The target is a putative cysteine synthase from Sinorhizobium fredii.

Target sequence: MLHTTVTQLIGQTPVMSIDVPGRNATLVLKIEKNNPGGSMKDRMARSMVIAALQDGRLPPGGTIVESSSGNTGTGLALAALEFGLRFIAVVDHHAAPDKIRMMRALGAEIRYVEGDFREDEVAVVERQRLAAQLGAQLPGALFMNQSDNPANPEGYTGLVDELVAQLPDGIDAFVGCVGTGGSMTGISQRLKRNNPAVRTIAVEPAGSIVFGKPGHPYYQSGTGTPAGDEVGKVLDYGCIDEGVQVTDTQAFETARYIARRKGLLVGGSTGGAIYKALEFIGAGKLTGTVVTTVADGGEKYLGTIFDEEWMAKRRLLDPAIAAQLDGWLFGKARAA

Starting minibinder sequence: SPEELFRQAYKYLLMGRFEEALKRLEEVVKENPDHPRALYNIALVHFWQGNTEKSIETFERAIEVDPSNVLYWAWLAYLLYRTGRPEEARKVLEEGLQRFPESERLKELLERLKKE

The two are predicted to dock like this:
Amino acid sequence: MLHTTVTQLIGQTPVMSIDVPGRNATLVLKIEKNNPGGSMKDRMARSMVIAALQDGRLPPGGTIVESSSGNTGTGLALAALEFGLRFIAVVDHHAAPDKIRMMRALGAEIRYVEGDFREDEVAVVERQRLAAQLGAQLPGALFMNQSDNPANPEGYTGLVDELVAQLPDGIDAFVGCVGTGGSMTGISQRLKRNNPAVRTIAVEPAGSIVFGKPGHPYYQSGTGTPAGDEVGKVLDYGCIDEGVQVTDTQAFETARYIARRKGLLVGGSTGGAIYKALEFIGAGKLTGTVVTTVADGGEKYLGTIFDEEWMAKRRLLDPAIAAQLDGWLFGKARAA
Amino acid sequence: SPEELFRQAYKYLLMGRFEEALKRLEEVVKENPDHPRALYNIALVHFWQGNTEKSIETFERAIEVDPSNVLYWAWLAYLLYRTGRPEEARKVLEEGLQRFPESERLKELLERLKKE
């Protein structure tokens, strides 16, 4: 197919399998890092902008506003270019400089919140407040509000349709990360509509509060809900069979392991999802076709996850993780 | 039913599956040739697919069917401006402002054209 626009390149991402010998399972990776903005967030960004243009909330030539310095911001910058919109990204001074540069390269206007902030609730609240304020006060502007926007989860229904076509023998489980809840909700609802028996497992960082555990700091980006934040209103707990936590060490060592064993650079949240999927497979809790997403690429984490000094300073290295993964992938089934 | 076809088209739009959305919207127009909401969405999809002349023609048709919707006027003017037809865009905006003198969106678009 010859496409004429960048947003037409969103989706139709490949799948890659990892057979798990002796466990009657195949781990299937949906390669969402291949989207033009580098992440699965391209799907929801396009969806949110199309919905707002279609129903008239956003006029032609208008302005979209969002609190994001990460994958959502990149996806919205792409959508804004495509649909002839301005994009204002509201960030704080903790945003990574390269993420800011990427959004600027795509034409985004950057607006910083002012004031003294800790790395916690206060900065997030002020960013969202400013984004809502700009959306309400600027003529022709709209705060996308990804955490409470039904077009967010709706943006992922096409991902499931692709999976069904790519895996005609069926899908037995989905293991996905939960941030706002958009992808977890959108994917899980659609999978269960197709097959109510599918198992859906949501993975959050240890220290995230999505499933009611005590909050504490964590290094995984783009996933979880930290203490002091609200869980995204788009999250449908009813479509999730189980919520589980993954530590930063487990997630990041798994991302490093997958890079060395498969040549696939995955992000930290993907490492966490793969770790939990293999743990469930290794314990005999999941069999058949088990799907997870490669939500973004490891190329964004070369200065962190893939930097030995960065990992060592934070006491995140644990060679036992690689041995554990070897046991699940190449060893015998775990003793019951 | 036309309502079911719209719901299907909307789902396809959010997925970026514009050809499937068009098929459903064109079925609506086949049954009801003067359906303004279907014409509006068809015009948007043509624009998003790069079929700008078809988009302009379809917005013109949507205005003929329902001249009371200010969005159709705003879109038509915007597309004419984007495609190097600023005099036609100005005429559309001026006619629209006669019908919608309080429309901030049409006023904003006209001000942009004057700065050119």

All structures and binding changes here come from a computer model's predictions, not from measurements.

## Trial 1: Two tryptophans

Binder Phe18 rests on target Ile50, and binder Glu108 grazes target Pro139. Suppose we swap in F18W and E108W. Would that be an upgrade?

Result: No, the prediction is more of a wash, so the starting sequence remains the working design. Trp18 adds target Phe83, and Trp108 lies against target Pro59 and Pro139. More contact need not mean a better design.

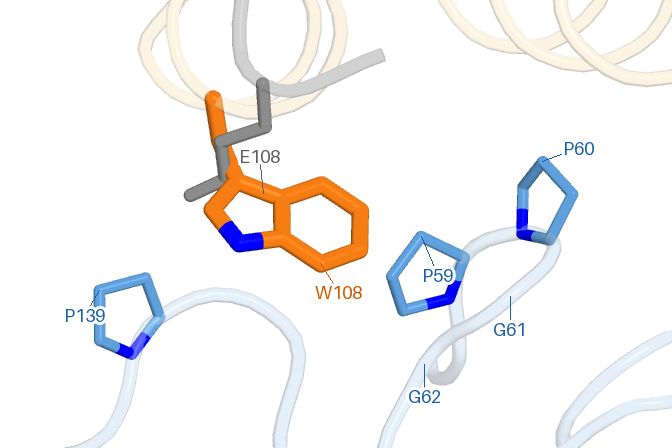
E108W is shown with the old side chain gray, the new one orange, and target residues, including Pro59 and Pro139, blue. Throughout, dashed lines are the polar contacts of just the one model drawn; the text counts only contacts that most of the models share.

## Trial 2: Helix 5

Binder Leu71 brushes target Gly56, while binder Tyr78 covers target Pro60 and Gly61 and hydrogen-bonds to the Gly84 backbone. Do L71F and Y78F sacrifice binding strength?

Result: No, predicted strength is preserved, though neither swap is kept. Phe71 meets target Gly56 and Pro59. Phe78 loses the hydrogen bond but touches the same three residues, suggesting that the hydroxyl is dispensable.

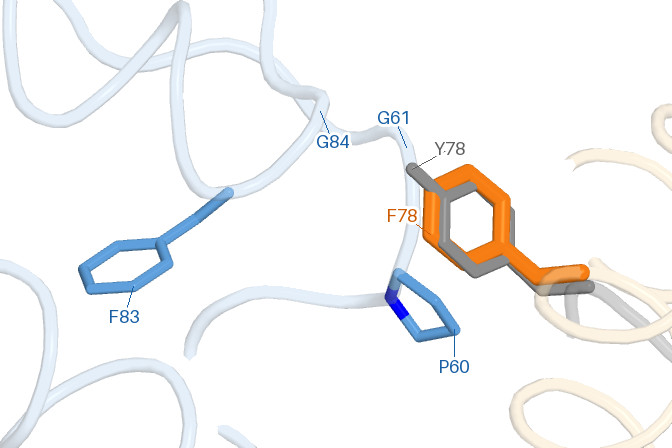
Y78F is shown beside target Pro60, Gly61 and Gly84.

## Trial 3: Positions 47 and 78

Binder Phe47, in helix 3, has no stable partner, and binder Tyr78 bonds to target Gly84. What do F47M and Y78F do to affinity?

Result: They raise predicted affinity slightly, and both enter the working design. Met47 finds no lasting contact either, and Phe78 sits against target Pro60, Gly61 and Gly84. These contacts do not explain the gain.

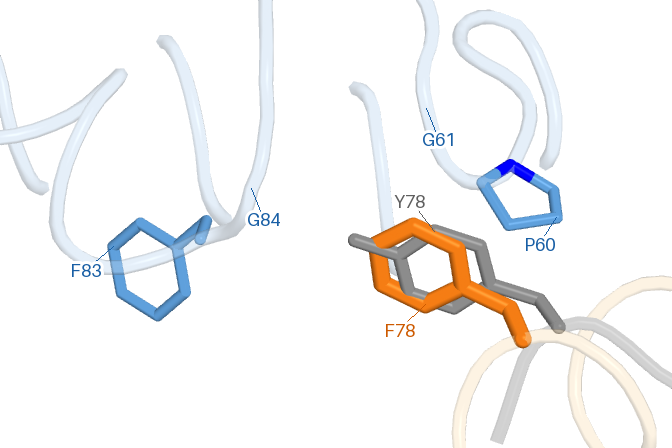
Y78F appears with target Pro60, Gly61, Phe83 and Gly84.

## Trial 4: Positions 47 and 112

Binder Arg112, in helix 7, hydrogen-bonds to the backbone of target Gly61, while binder Met47 is unengaged. Is M47F with R112Q an upgrade over the working design?

Result: No, it is a sideways move in the model, and is set aside. Phe47 skims target Phe83, and Gln112 loses touch with the target, so that backbone bond appears to matter little.

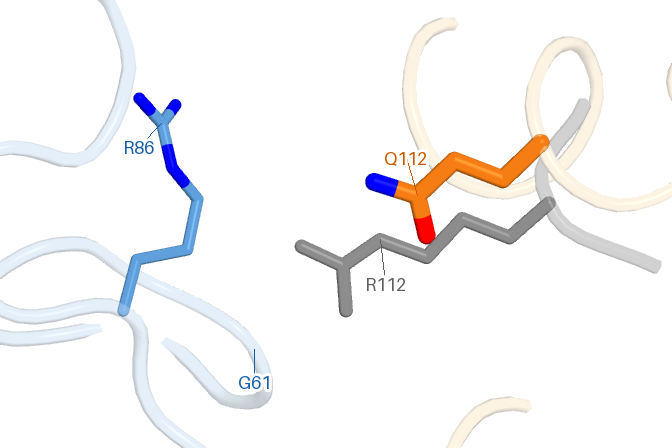
R112Q is shown near target Gly61 and Arg86.

## Trial 5: Positions 7 and 47

Neither Arg7, in binder helix 1, nor Met47 holds a lasting target contact. We need a binder at least as good as the working design. Does R7K with M47F clear that bar?

Result: Yes, it is predicted to match the working design, which stays. Lys7 remains unengaged, Phe47 meets target Phe83, and binder Leu14 loses target Ile50.

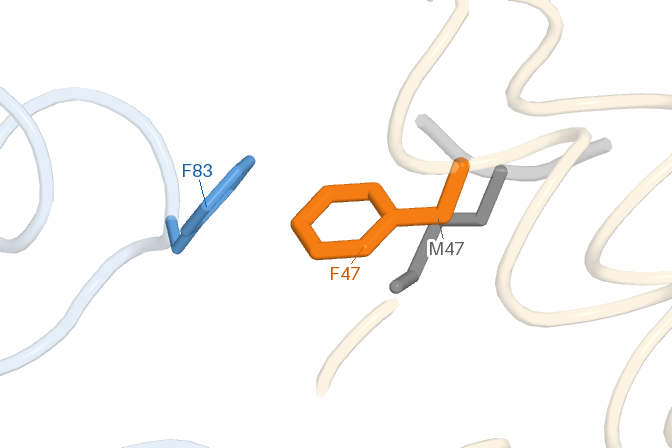
M47F is shown beside target Phe83.

## Trial 6: Moving a branch

Binder Leu14, in helix 1, nestles among target Ser47, Ile50, Ala51 and Glu154, while binder Met47 lacks a partner. Do L14I and M47F cost binding strength?

Result: No, modelled strength holds, and the working design is unchanged. Ile14, branching nearer the backbone, retains only target Ser47 and Glu154. Phe47 again reaches target Phe83.

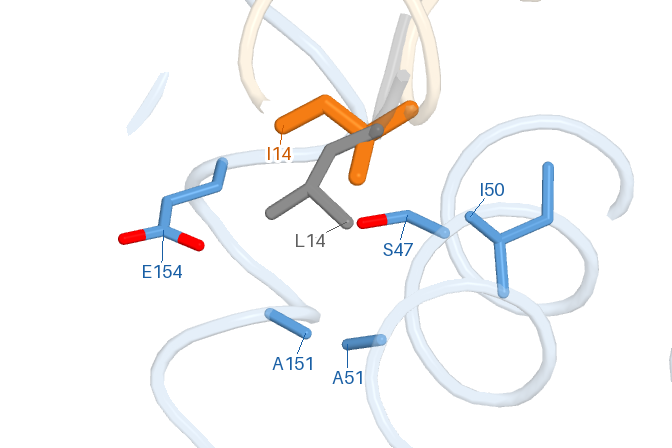
L14I is shown among target Ser47, Ile50, Ala51 and Glu154.

## Trial 7: Positions 47 and 82

Binder Arg82, in helix 5, lightly touches the target from Leu81 to Gly84, and binder Met47 is still free. Suppose we try M47F and R82Y. Would binding improve?

Result: No, it is a predicted downgrade and is dropped. Phe47 meets target Phe83, while Tyr82 only brushes target Gly84. Since M47F is tolerated in earlier pairings, R82Y is the likelier cause. Perhaps flexible, positive arginine suits the surroundings of target Glu82 better than a rigid ring does.

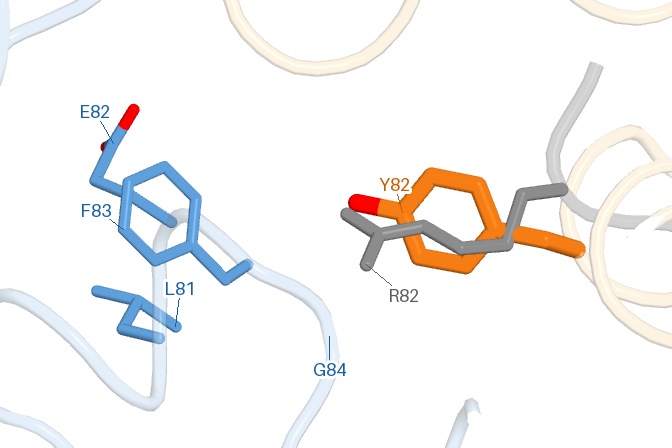
R82Y is shown beside target Leu81, Glu82, Phe83 and Gly84.

## Trial 8: Helices 1 and 7

Binder Met15 bonds through its backbone to target Arg46 and leans on target Thr157 and Gly158. Binder Arg105 lies against target Pro59. What do M15N and R105V do to affinity?

Result: They raise computed affinity, and both are carried forward. Asn15 keeps the Arg46 bond and adds hydrogen bonds to target Thr157 and the backbones of Glu154 and Gly158. Val105 offers Pro59 a compact, nonpolar neighbour. Either change could account for the gain.

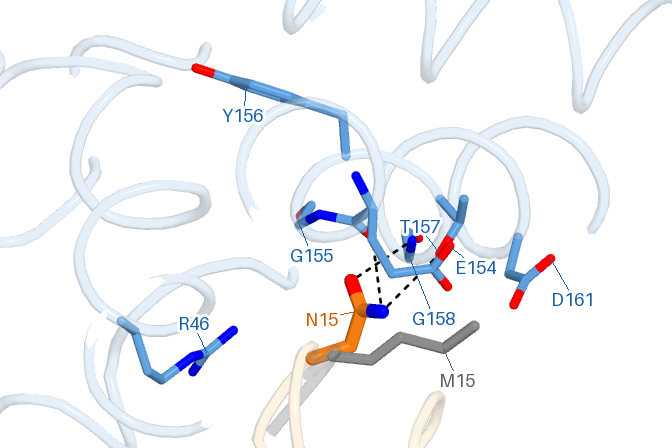
M15N is shown with target Arg46, Glu154, Thr157 and Gly158.

## Trial 9: Positions 15, 47 and 105

In the binder, Asn15 holds those hydrogen bonds, Met47 has no partner, and Val105 touches target Pro59. Is the combination of N15M, M47Y and V105R an upgrade?

Result: No, it is a modelled downgrade, so the working design stands. Met15 gives up the added bonds, Tyr47 finds no stable contact, and Arg105 still meets Pro59. Undoing the previous pair plausibly explains the loss, though Tyr47 may contribute.

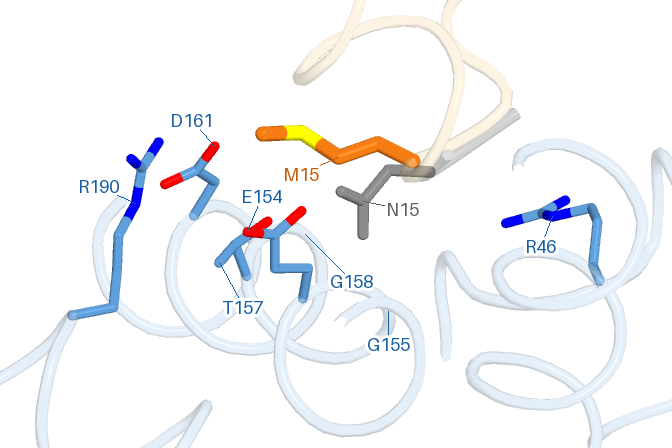
N15M is shown with target Arg46, Thr157 and Gly158.

## Trial 10: Position 47 alone

Binder Met47 still makes no lasting target contact. If we require a binder at least as good as the working design, does M47F qualify?

Result: Yes, it matches in predicted binding, but is not adopted. Phe47 settles against target Phe83, so this ring contact seems to bring little by itself.

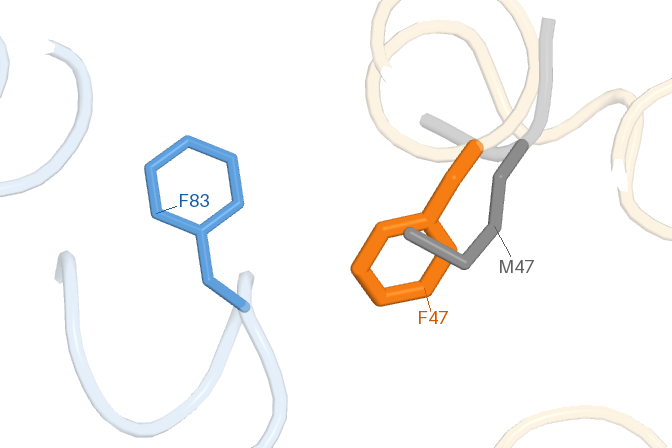
M47F appears next to target Phe83.

## Trial 11: Helices 1 and 3

Binder Trp48 covers target Ile50, Leu53 and Phe83. Binder Asn15 bonds around target Thr157, and binder Met47 is free. Suppose we swap in N15M, M47F and W48F. Would that be an upgrade?

Result: Yes, a predicted upgrade, and all three join the working design. Met15 keeps only target Arg46 and Gly158, Phe47 meets target Phe83, and Phe48 retains all three of tryptophan's partners. The smaller ring may fit this hydrophobic patch better, although W48F is not tested alone. Asparagine's extra bonds are evidently not essential.

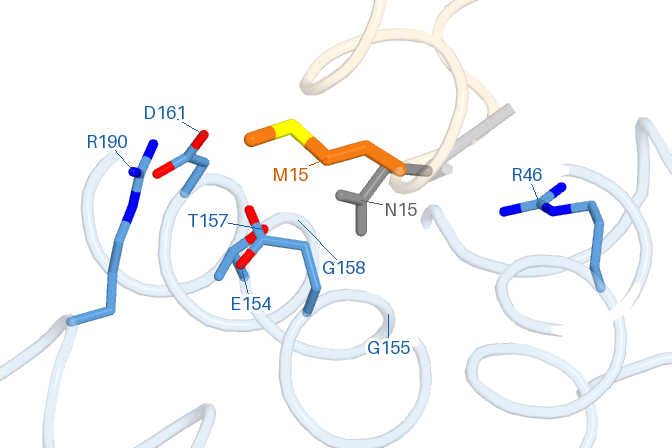
N15M appears beside target Arg46, Glu154 and Gly158.

## Trial 12: Positions 48, 71 and 105

In the binder, Phe48 occupies that patch, Leu71 grazes target Gly56 and Pro60, and Val105 touches target Pro59. Do F48W, L71V and V105R sacrifice strength?

Result: Yes, predicted strength falls sharply, and the swaps are discarded. Val71 loses contact, while Trp48 and Arg105 keep the same partners. Binder Tyr40 also loses its bond to the backbone of target Gln54, which may signal a shifted fit.

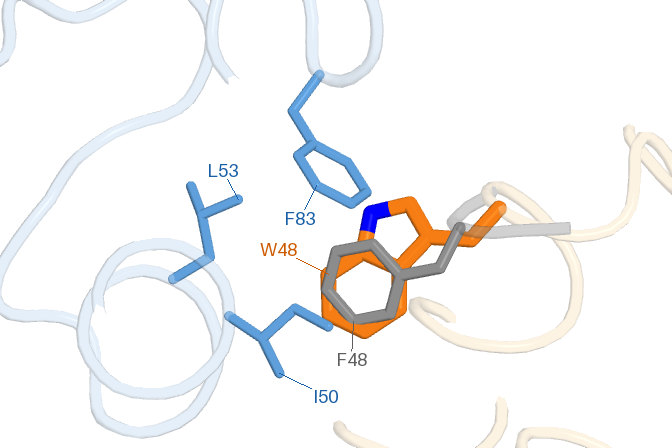
F48W is shown against target Ile50, Leu53 and Phe83.

## Trial 13: Positions 40, 48 and 105

Binder Tyr40, in helix 3, bonds to the backbones of target Leu53 and Gln54. Binder Phe48 and Val105 cover the target's hydrophobic patch and Pro59, respectively. What do Y40W, F48W and V105R do to affinity?

Result: They lower expected affinity, and none is kept. Trp40 holds Gln54 but loses the Leu53 bond, and Trp48 stays on the patch. Arg105 trades Pro59 for a bond to the backbone of target Gly56. Any of the three could contribute.

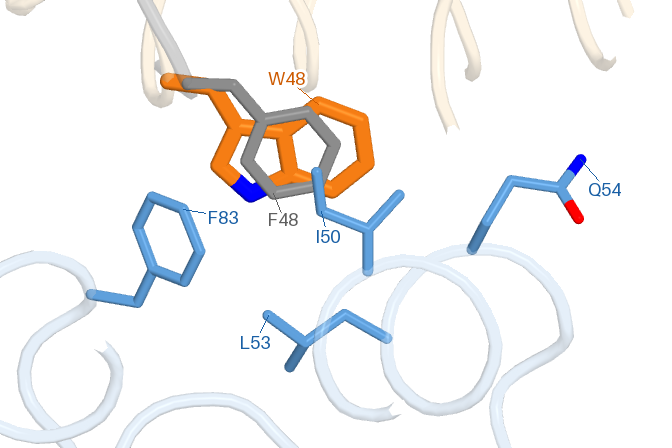
F48W appears with target Ile50, Leu53, Gln54 and Phe83.

## Trial 14: Positions 15, 48 and 105

Binder Met15 touches target Arg46 and Gly158, with binder Phe48 and Val105 placed as before. Do M15L, F48W and V105R improve on the working design?

Result: No, they are a large predicted downgrade and are left behind. Leu15 keeps both partners and adds target Gly155, Trp48 covers the patch, and Arg105 gains bonds to the backbones of target Pro60 and Gly61. However, binder Tyr40, Leu44 and Phe47 each lose a contact, so helix 3 may sit less well.

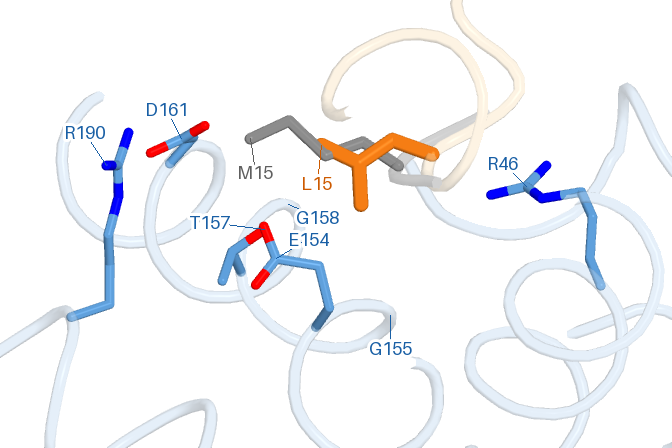
M15L is shown near target Arg46, Gly155 and Gly158.

## Trial 15: Positions 17, 48 and 105

Arg17, in a binder loop, forms a salt bridge with target Asp161, while binder Phe48 and Val105 hold their nonpolar contacts. We need at least to equal the working design. Do R17K, F48W and V105R clear that bar?

Result: No, predicted binding falls far short, and the working design stays. Lys17 preserves the bridge, Trp48 exchanges target Leu53 for Gln54, and Arg105 adds a bond to target Gly56. All four variants combining F48W and V105R lose ground, which implicates that pair without separating its members.

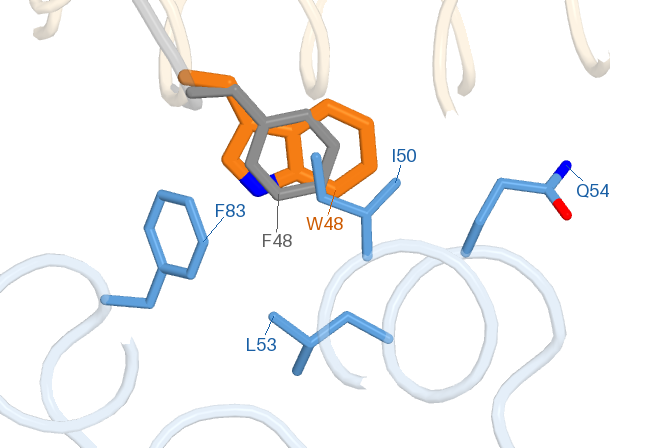
F48W is shown among target Ile50, Leu53, Gln54 and Phe83.

## What the target wants

The best design comes from trial 11. It carries W48F, Y78F and R105V, and is predicted to bind far better than the start.

Final sequence: SPEELFRQAYKYLLMGRFEEALKRLEEVVKENPDHPRALYNIALVHFFQGNTEKSIETFERAIEVDPSNVLYWAWLAFLLYRTGRPEEARKVLEEGLQRFPESEVLKELLERLKKE

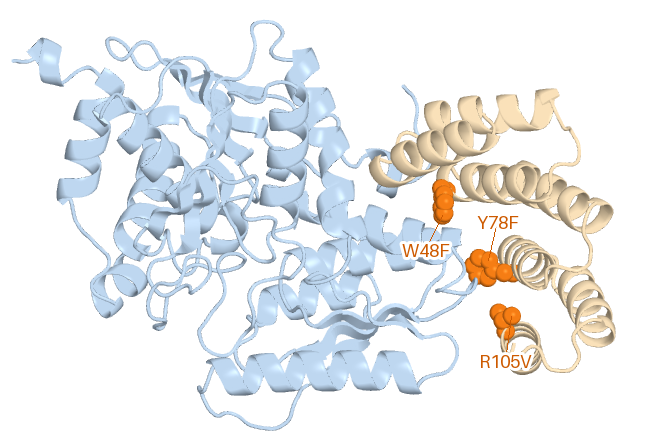
The final complex shows the target in pale blue and the binder in pale orange, with side chains changed from the start as orange spheres.

The predictions favor modestly sized nonpolar side chains on the target's nonpolar surfaces: binder Phe48 on target Ile50, Leu53 and Phe83, binder Val105 on target Pro59, and binder Phe78 on target Pro60 and Gly61. Binder position 14 accepts leucine or isoleucine, and position 47 methionine or phenylalanine.

Around these, the favored design keeps polar links from binder Arg17 to target Asp161, binder Tyr40 and Asn41 to target Gln54, and binder Arg82 to the backbone of target Glu82. Binder position 15 holds target Arg46 through its backbone with every side chain tried.

The predictions argue against pairing Trp48 with Arg105 in the binder, and probably against tyrosine at its position 82. They give no consistent reward for extra bulk or extra hydrogen bonds.